The target is a DUF3558 domain-containing protein from Nocardiopsis, possibly a single domain of it: MRGPGWAATAAAVVLVGGCSGEVELADRDSIDQFGVPALDLDAEHPCDLVPDATAVELGILHEDGSGSAQSDGNCYFTNRVDASVDVRVDRFDEDLATESAVAATVSAAFSGAEGREFASVEGYPGFTTAFPDSCDLLVATSDEHELFVQVSADDACDTAVEVARTVIANSPES

The starting binder is a nanobody, numbered sequentially along its chain: QVQLQESGGGLVQAGGSLRLSCAASGNTYSFFNVGWYRQAPGKEREFVAAISGRGSTEYADSVKGRFTISRDNAKNTVYLQMNSLKPEDTAVYYCASGALRYWGQGTQVTVSS

Predicted structure:
Amino acid sequence: MRGPGWAATAAAVVLVGGCSGEVELADRDSIDQFGVPALDLDAEHPCDLVPDATAVELGILHEDGSGSAQSDGNCYFTNRVDASVDVRVDRFDEDLATESAVAATVSAAFSGAEGREFASVEGYPGFTTAFPDSCDLLVATSDEHELFVQVSADDACDTAVEVARTVIANSPES
Amino acid sequence: QVQLQESGGGLVQAGGSLRLSCAASGNTYSFFNVGWYRQAPGKEREFVAAISGRGSTEYADSVKGRFTISRDNAKNTVYLQMNSLKPEDTAVYYCASGALRYWGQGTQVTVSS
């Protein structure tokens, strides 16, 4: 695949001139290194991450407030016309062969996989991956958790970022 | 976390067909948008085909008309039907999901001339 939307995008990482004092994004493994507080996301009640009224405003839930459902740690939203969204929180635990959710997110964001773009959401590190008519977004919100948003919609990646922004803005600090 | 397992690879003569499978287990909600990628020795991994959770598909130009991606959501499985295979299709084929965070271990496809 060689479409225009799949061209490698130069990371927004600015390599400050000289050889000293450089801070590489790929070396970060802690949420503190992004200047944002760790968030306390509710992995067990993912539908609470986006209140129904907010989901209606975002265009991902039907106007009557119906169309959300929880299953197996995932919350599904739909406006029953042209948008659906799945939201969940992935927890990193001792059984994973990774140092932290932050390290895993940064490593994946810069892995060079086609369609993947680094995304900063309210200062939190993440990445989008574009698919036909949809977009996946992962955002590290602490050393232990990633927010996962899947969107099927027009402008799906923009919607995914707006959903993540909403979750982050309404989440308590841990 | 979702675990992905590819199967169905093998050795086939040029002009032949193979069907690859990508089966998901574990937390399968990350198995929604799925892509097939391939990597030949000494080359970078390249996109082959993708299918969204709603069934929309996209193909690399090099495989259009020869490969078909499909899904069976009841089995949490995505398929890649590969017809009219060419020696240049020889590669390890990988499936990926969850914003391409989750990858299978790959299955070898070898097309002899």

All structures and outcomes here are computed predictions rather than measurements.

Q: The first trial is G53W, at a CDR2 glycine with no stable target contact. What does tryptophan do?

A: Computed binding goes down, and no reliable pose emerges. The loop may need glycine's flexibility or small size.

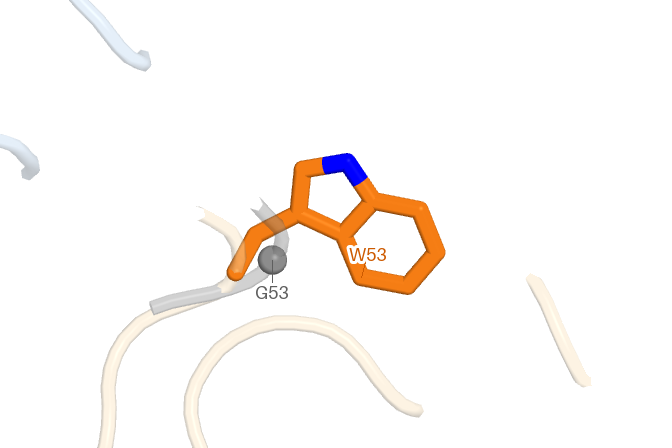
G53W, with no target residue near enough to draw; close-ups show old side chains in gray, new ones in orange and target residues in blue. Each close-up shows one of several predicted models, with close polar atoms joined by dashes; the text follows the consensus of the predictions, so the two can differ.

Q: Glu58 in CDR2 grazes the target's Pro132. Arg101 in CDR3 lies against the target's Phe92, Ala104 and Leu138 and forms a salt bridge with Glu146. How does E58D+R101K fare?

A: The calculation disfavors it and cannot place the binder with confidence. Both mutations keep their charge but shorten the side chain, so reach may matter, though neither can be blamed individually.

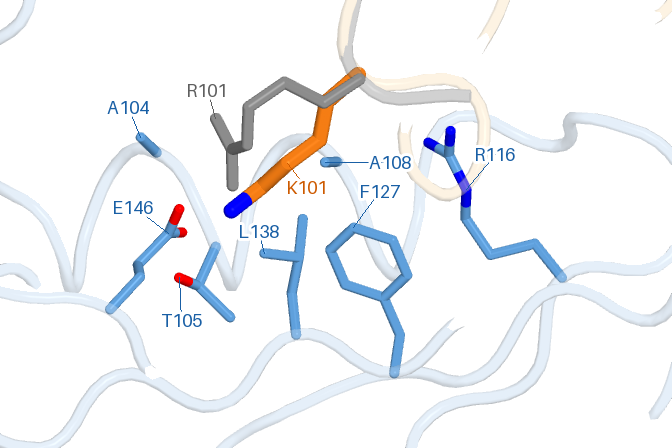
R101K, overlaid on the earlier pose, near target Ala104, Leu138 and Glu146.

Q: Ser52 in CDR2 hydrogen-bonds to the target's Asp133. What about S52K?

A: Computed binding stays about level. Lys52 forms a salt bridge with target Asp136, hydrogen-bonds to Ser134 and rests against Gln150. The pose shifts and other contacts are traded, perhaps cancelling any gain. Serine stays.

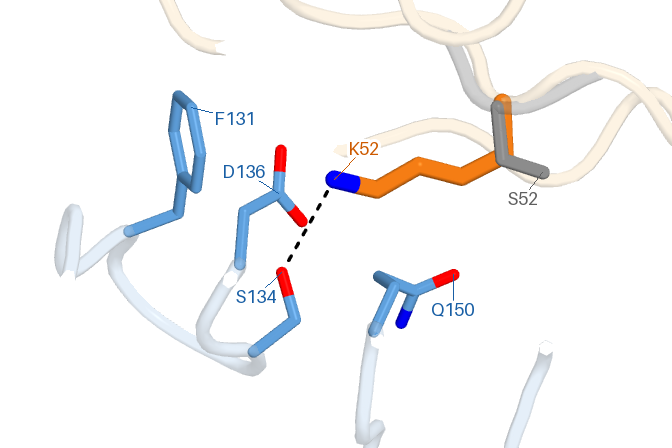
S52K near target Ser134, Asp136 and Gln150, with the old binder overlaid on the new pose.

Q: Leu100 in CDR3 touches the target's Thr129, and its backbone hydrogen-bonds to Arg116. What follows from L100P?

A: The modelled interface deteriorates, leaving no dependable pose. Proline restricts the backbone and lacks an amide hydrogen, which probably suits this hydrogen-bonded stretch poorly.

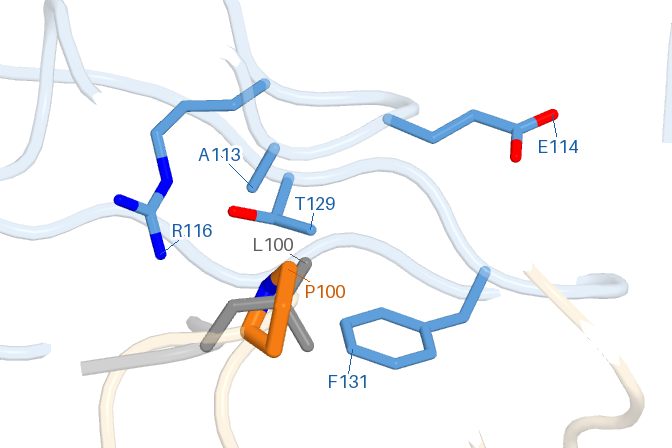
L100P, overlaid on the earlier pose, near target Arg116, Thr129 and Phe131.

Q: Ser56 in CDR2 also hydrogen-bonds to the target's Asp133. Does S56N make a difference?

A: Hardly any, by the calculation. Asn56 keeps the bond and adds some packing against Asp133, so either small polar residue seems adequate. The running best is unchanged.

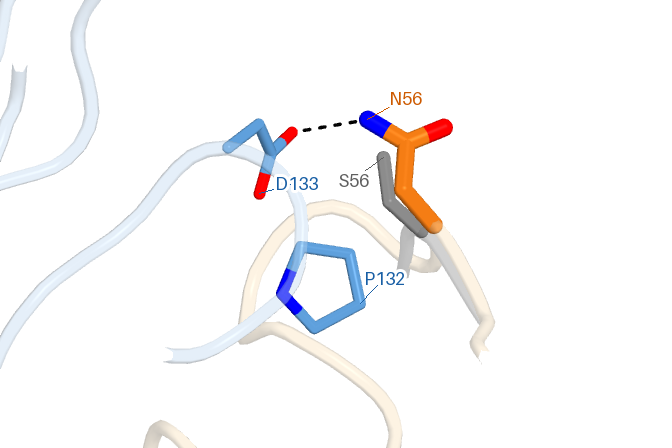
S56N beside target Pro132 and Asp133.

Q: Phe31 in CDR1 has no lasting contact with the target. What happens with F31S?

A: Computed binding goes up sharply, making this the running best. The Ser31 backbone and binder Asn33 now hydrogen-bond to target Gln150, while binder Tyr29 trades target Ser71 for Arg88. Removing an idle ring may let the loop settle against this polar surface.

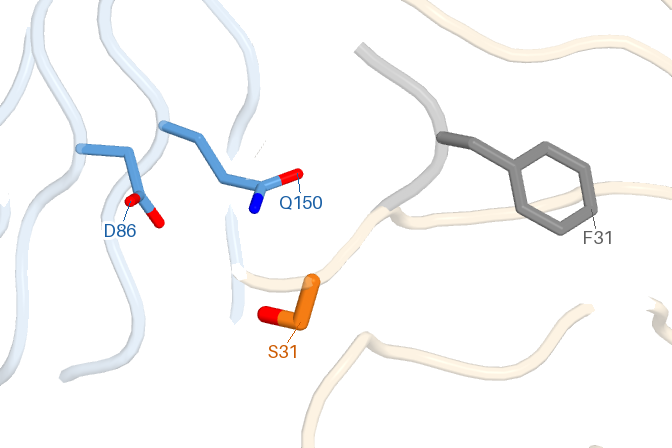
F31S near target Asp86 and Gln150, with the old binder overlaid on the new pose.

Q: Ser30 in CDR1 now hydrogen-bonds to the target's Asp86. How does S30D compare?

A: The modelled interface is about as good as before. Asp30 makes no persistent contact, unsurprising for an acid near another acid, which suggests that the serine's bond contributes little. The mutation is not kept.

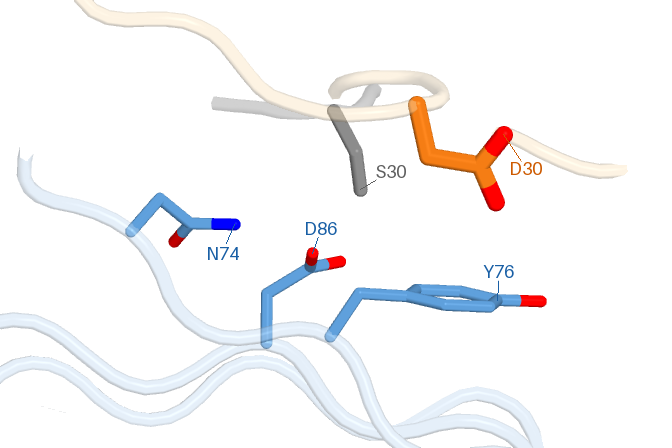
S30D near target Asn74, Tyr76 and Asp86.

Q: Ala99 in CDR3 sits against the target's Phe127, Asp136 and Leu138, with backbone hydrogen bonds to Arg116, Thr129 and Asp136. What does A99M bring?

A: Computed binding barely moves. Met99 gives up those contacts for packing on target Phe148, while the backbone of binder Gly98 takes over bonding to Asp136. The loop seems to accommodate the bulk without profiting, and alanine stays.

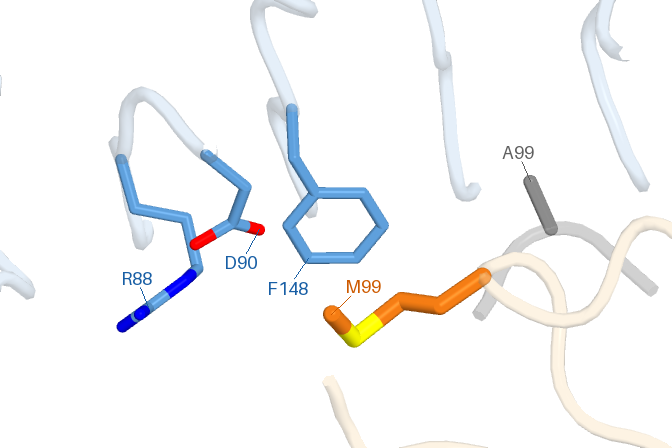
A99M near target Arg88, Asp90 and Phe148, with the old binder overlaid on the new pose.

Q: In CDR1, Thr28 just brushes the target's Arg88. Asn33 lies on target Phe131 and hydrogen-bonds to Ser134, Asp136 and Gln150. What comes of T28N+N33R?

A: The calculation favors the pair, which joins F31S in the running best. The pose shifts, and Arg33 forms a salt bridge with Asp136 while retaining Phe131 and Ser134. Asn28 has no regular partner. The charge pairing is a plausible cause, but this trial cannot separate the mutations.

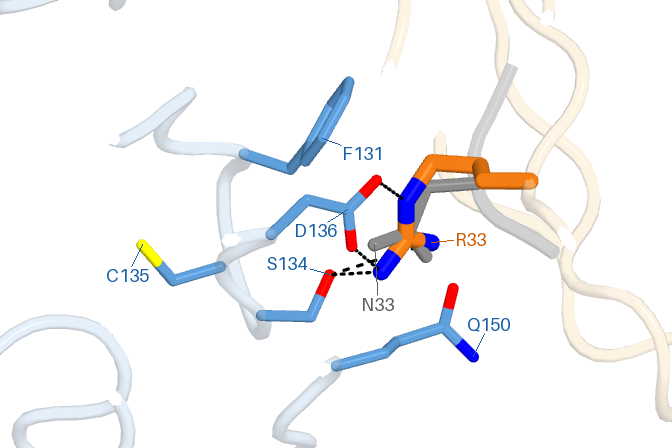
N33R among target Phe131, Ser134, Asp136 and Gln150.

Q: In this pose, binder Ser52 no longer touches the target consistently. How does S52W do?

A: Computed binding goes down steeply, with no trustworthy pose. Lysine was tolerated here earlier, so a rigid ring may be harder to fit than a flexible chain, particularly with Arg33 now present.

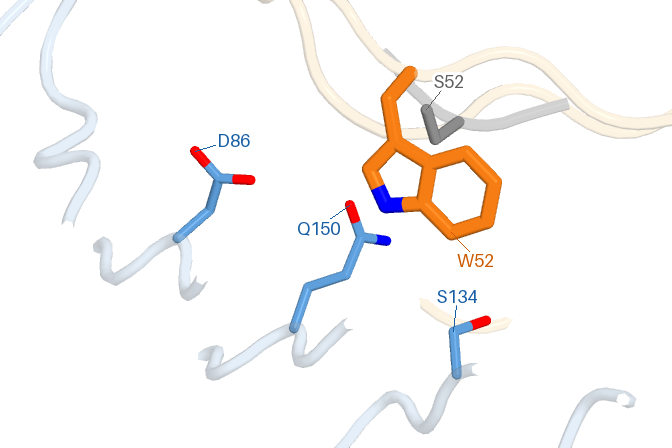
S52W near target Asp86, Ser134 and Gln150.

Q: Phe32 in CDR1 rests against the target's Arg88, Asp90 and Phe148. What is the effect of F32N?

A: The modelled interface improves greatly, and the running best takes on this mutation. Asn32 hydrogen-bonds to Arg88. Binder Ser31 gains bonds to target Asn74 and Gln150, and the Ala99 backbone to Thr129. A compact amide probably suits this partly charged patch better than a ring.

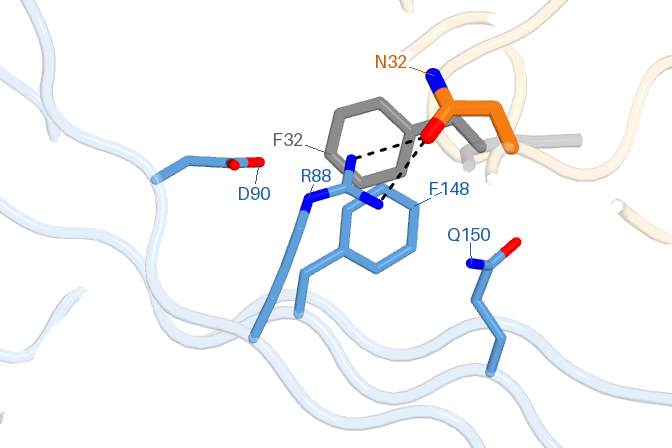
F32N beside target Arg88, Asp90, Phe148 and Gln150.

Q: Binder Arg101 still forms its salt bridge with the target's Glu146. Where does R101H lead?

A: It is strongly disfavored by the calculation, which finds no convincing pose. Histidine is shorter and mostly neutral. Together with the earlier lysine-containing variant, this suggests a need for arginine's reach as well as its charge.

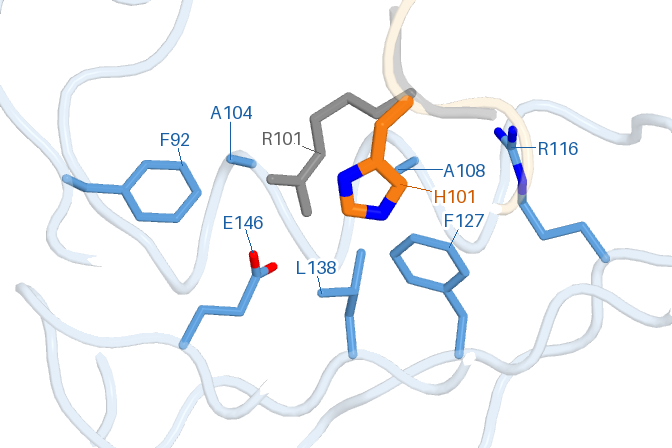
R101H, overlaid on the earlier pose, near target Phe92, Leu138 and Glu146.

Q: Binder Asn32 hydrogen-bonds to the target's Arg88, while Tyr102 in CDR3 has no firm contact. What about N32G+Y102W?

A: The modelled interface deteriorates badly. Gly32 scarcely reaches Arg88, and Trp102 finds no steady partner. The pose shifts, and binder Asn28 and Ser31 lose contacts too. Losing the amide may loosen CDR1, although the tryptophan could also contribute.

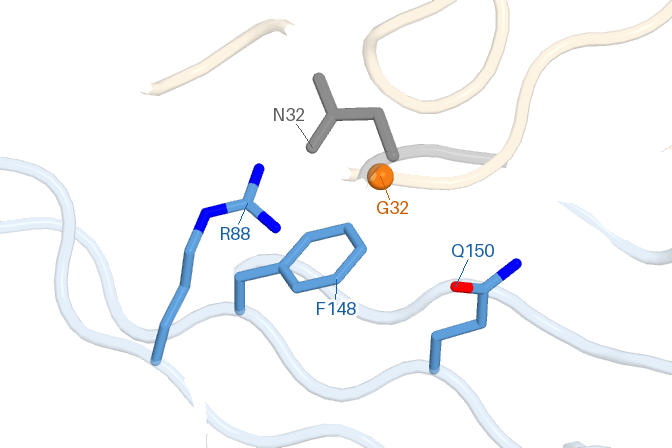
N32G near target Arg88, Phe148 and Gln150.

Q: Binder Glu58 now hydrogen-bonds to the target's Ser134 and the backbone of Asp133, close to that aspartate's negative charge. What does E58S do?

A: Computed binding goes down by a wide margin. Ser58 contacts target Pro132 instead, and binder Ala99 loses its packing on Leu138 and Phe148. Glutamate's reach and hydrogen bonds apparently outweigh the charge repulsion.

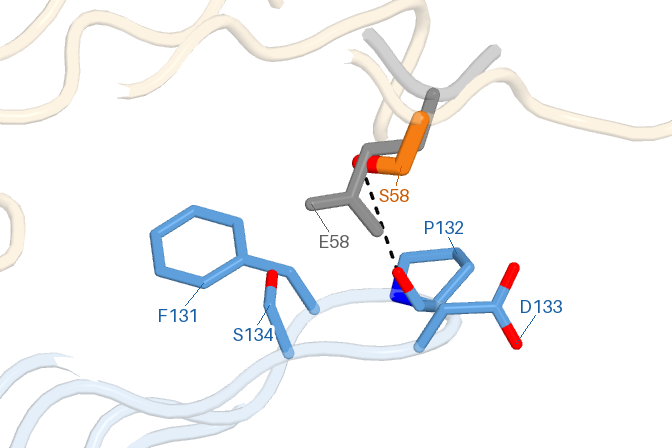
E58S beside target Phe131, Pro132, Asp133 and Ser134.

Q: Binder Arg33 lies on the target's Phe131, pairs with Asp136 and hydrogen-bonds to Ser134, Gln150, Val151 and Ser152. How does the reversion R33N turn out?

A: The calculation disfavors it heavily. Asn33 still contacts Phe131, Ser134, Asp136 and Gln150, but the salt bridge and the bonds to Val151 and Ser152 disappear, and the pose shifts. This isolates arginine's value in this design, likely a combination of length and charge.

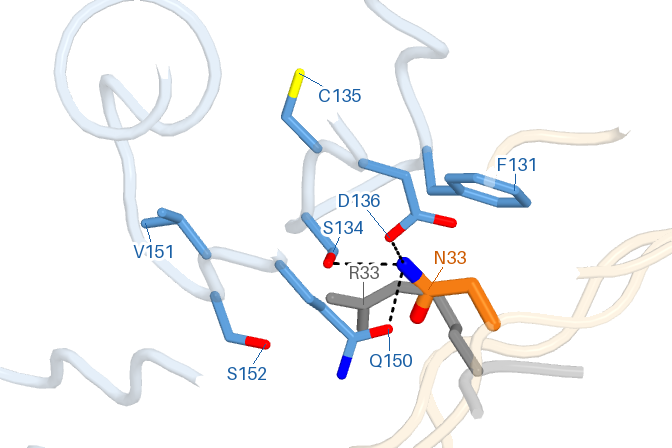
R33N among target Phe131, Ser134, Asp136, Gln150 and Ser152.

The overall best design carries T28N+F31S+F32N+N33R, all in CDR1. Its interface is confidently modelled, and its computed binding is far above the starting design's: QVQLQESGGGLVQAGGSLRLSCAASGNNYSSNRVGWYRQAPGKEREFVAAISGRGSTEYADSVKGRFTISRDNAKNTVYLQMNSLKPEDTAVYYCASGALRYWGQGTQVTVSS

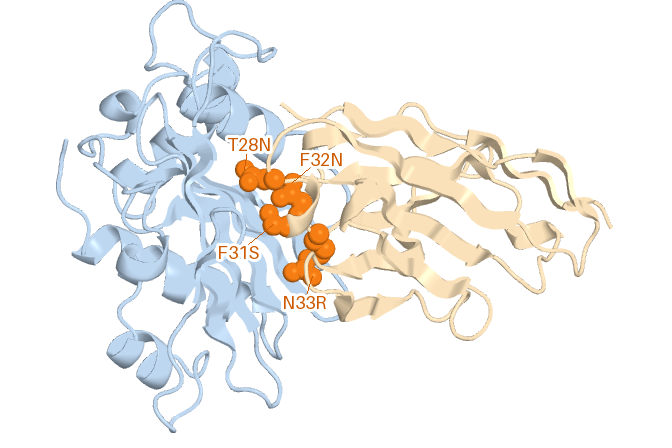
The final complex, with the target in pale blue, the binder in pale orange and the changed side chains as orange spheres.

So what does this target want? The predictions favor small polar side chains at binder positions 31 and 32, hydrogen-bonding around the target's Asn74, Arg88 and Gln150. Binder Asn28 joins in at Arg88 and Asp90, though its contribution is never tested alone. They also favor long charged side chains at the binder's apparent anchors: Arg33 for target Asp136, Arg101 for Glu146, and Glu58 for Ser134 and the Asp133 backbone.

Binder Ala99 and Leu100 supply backbone hydrogen bonds and packing around the target's Arg116, Thr129 and Phe127, while binder Phe47 and Ala50 cover Phe131. Positions 30, 56 and 99 tolerate the substitutions tried, without predicted gain. The calculations argue against phenylalanine at 31 or 32, tryptophan at 52 or 53, proline at 100, and shortening the charged anchors.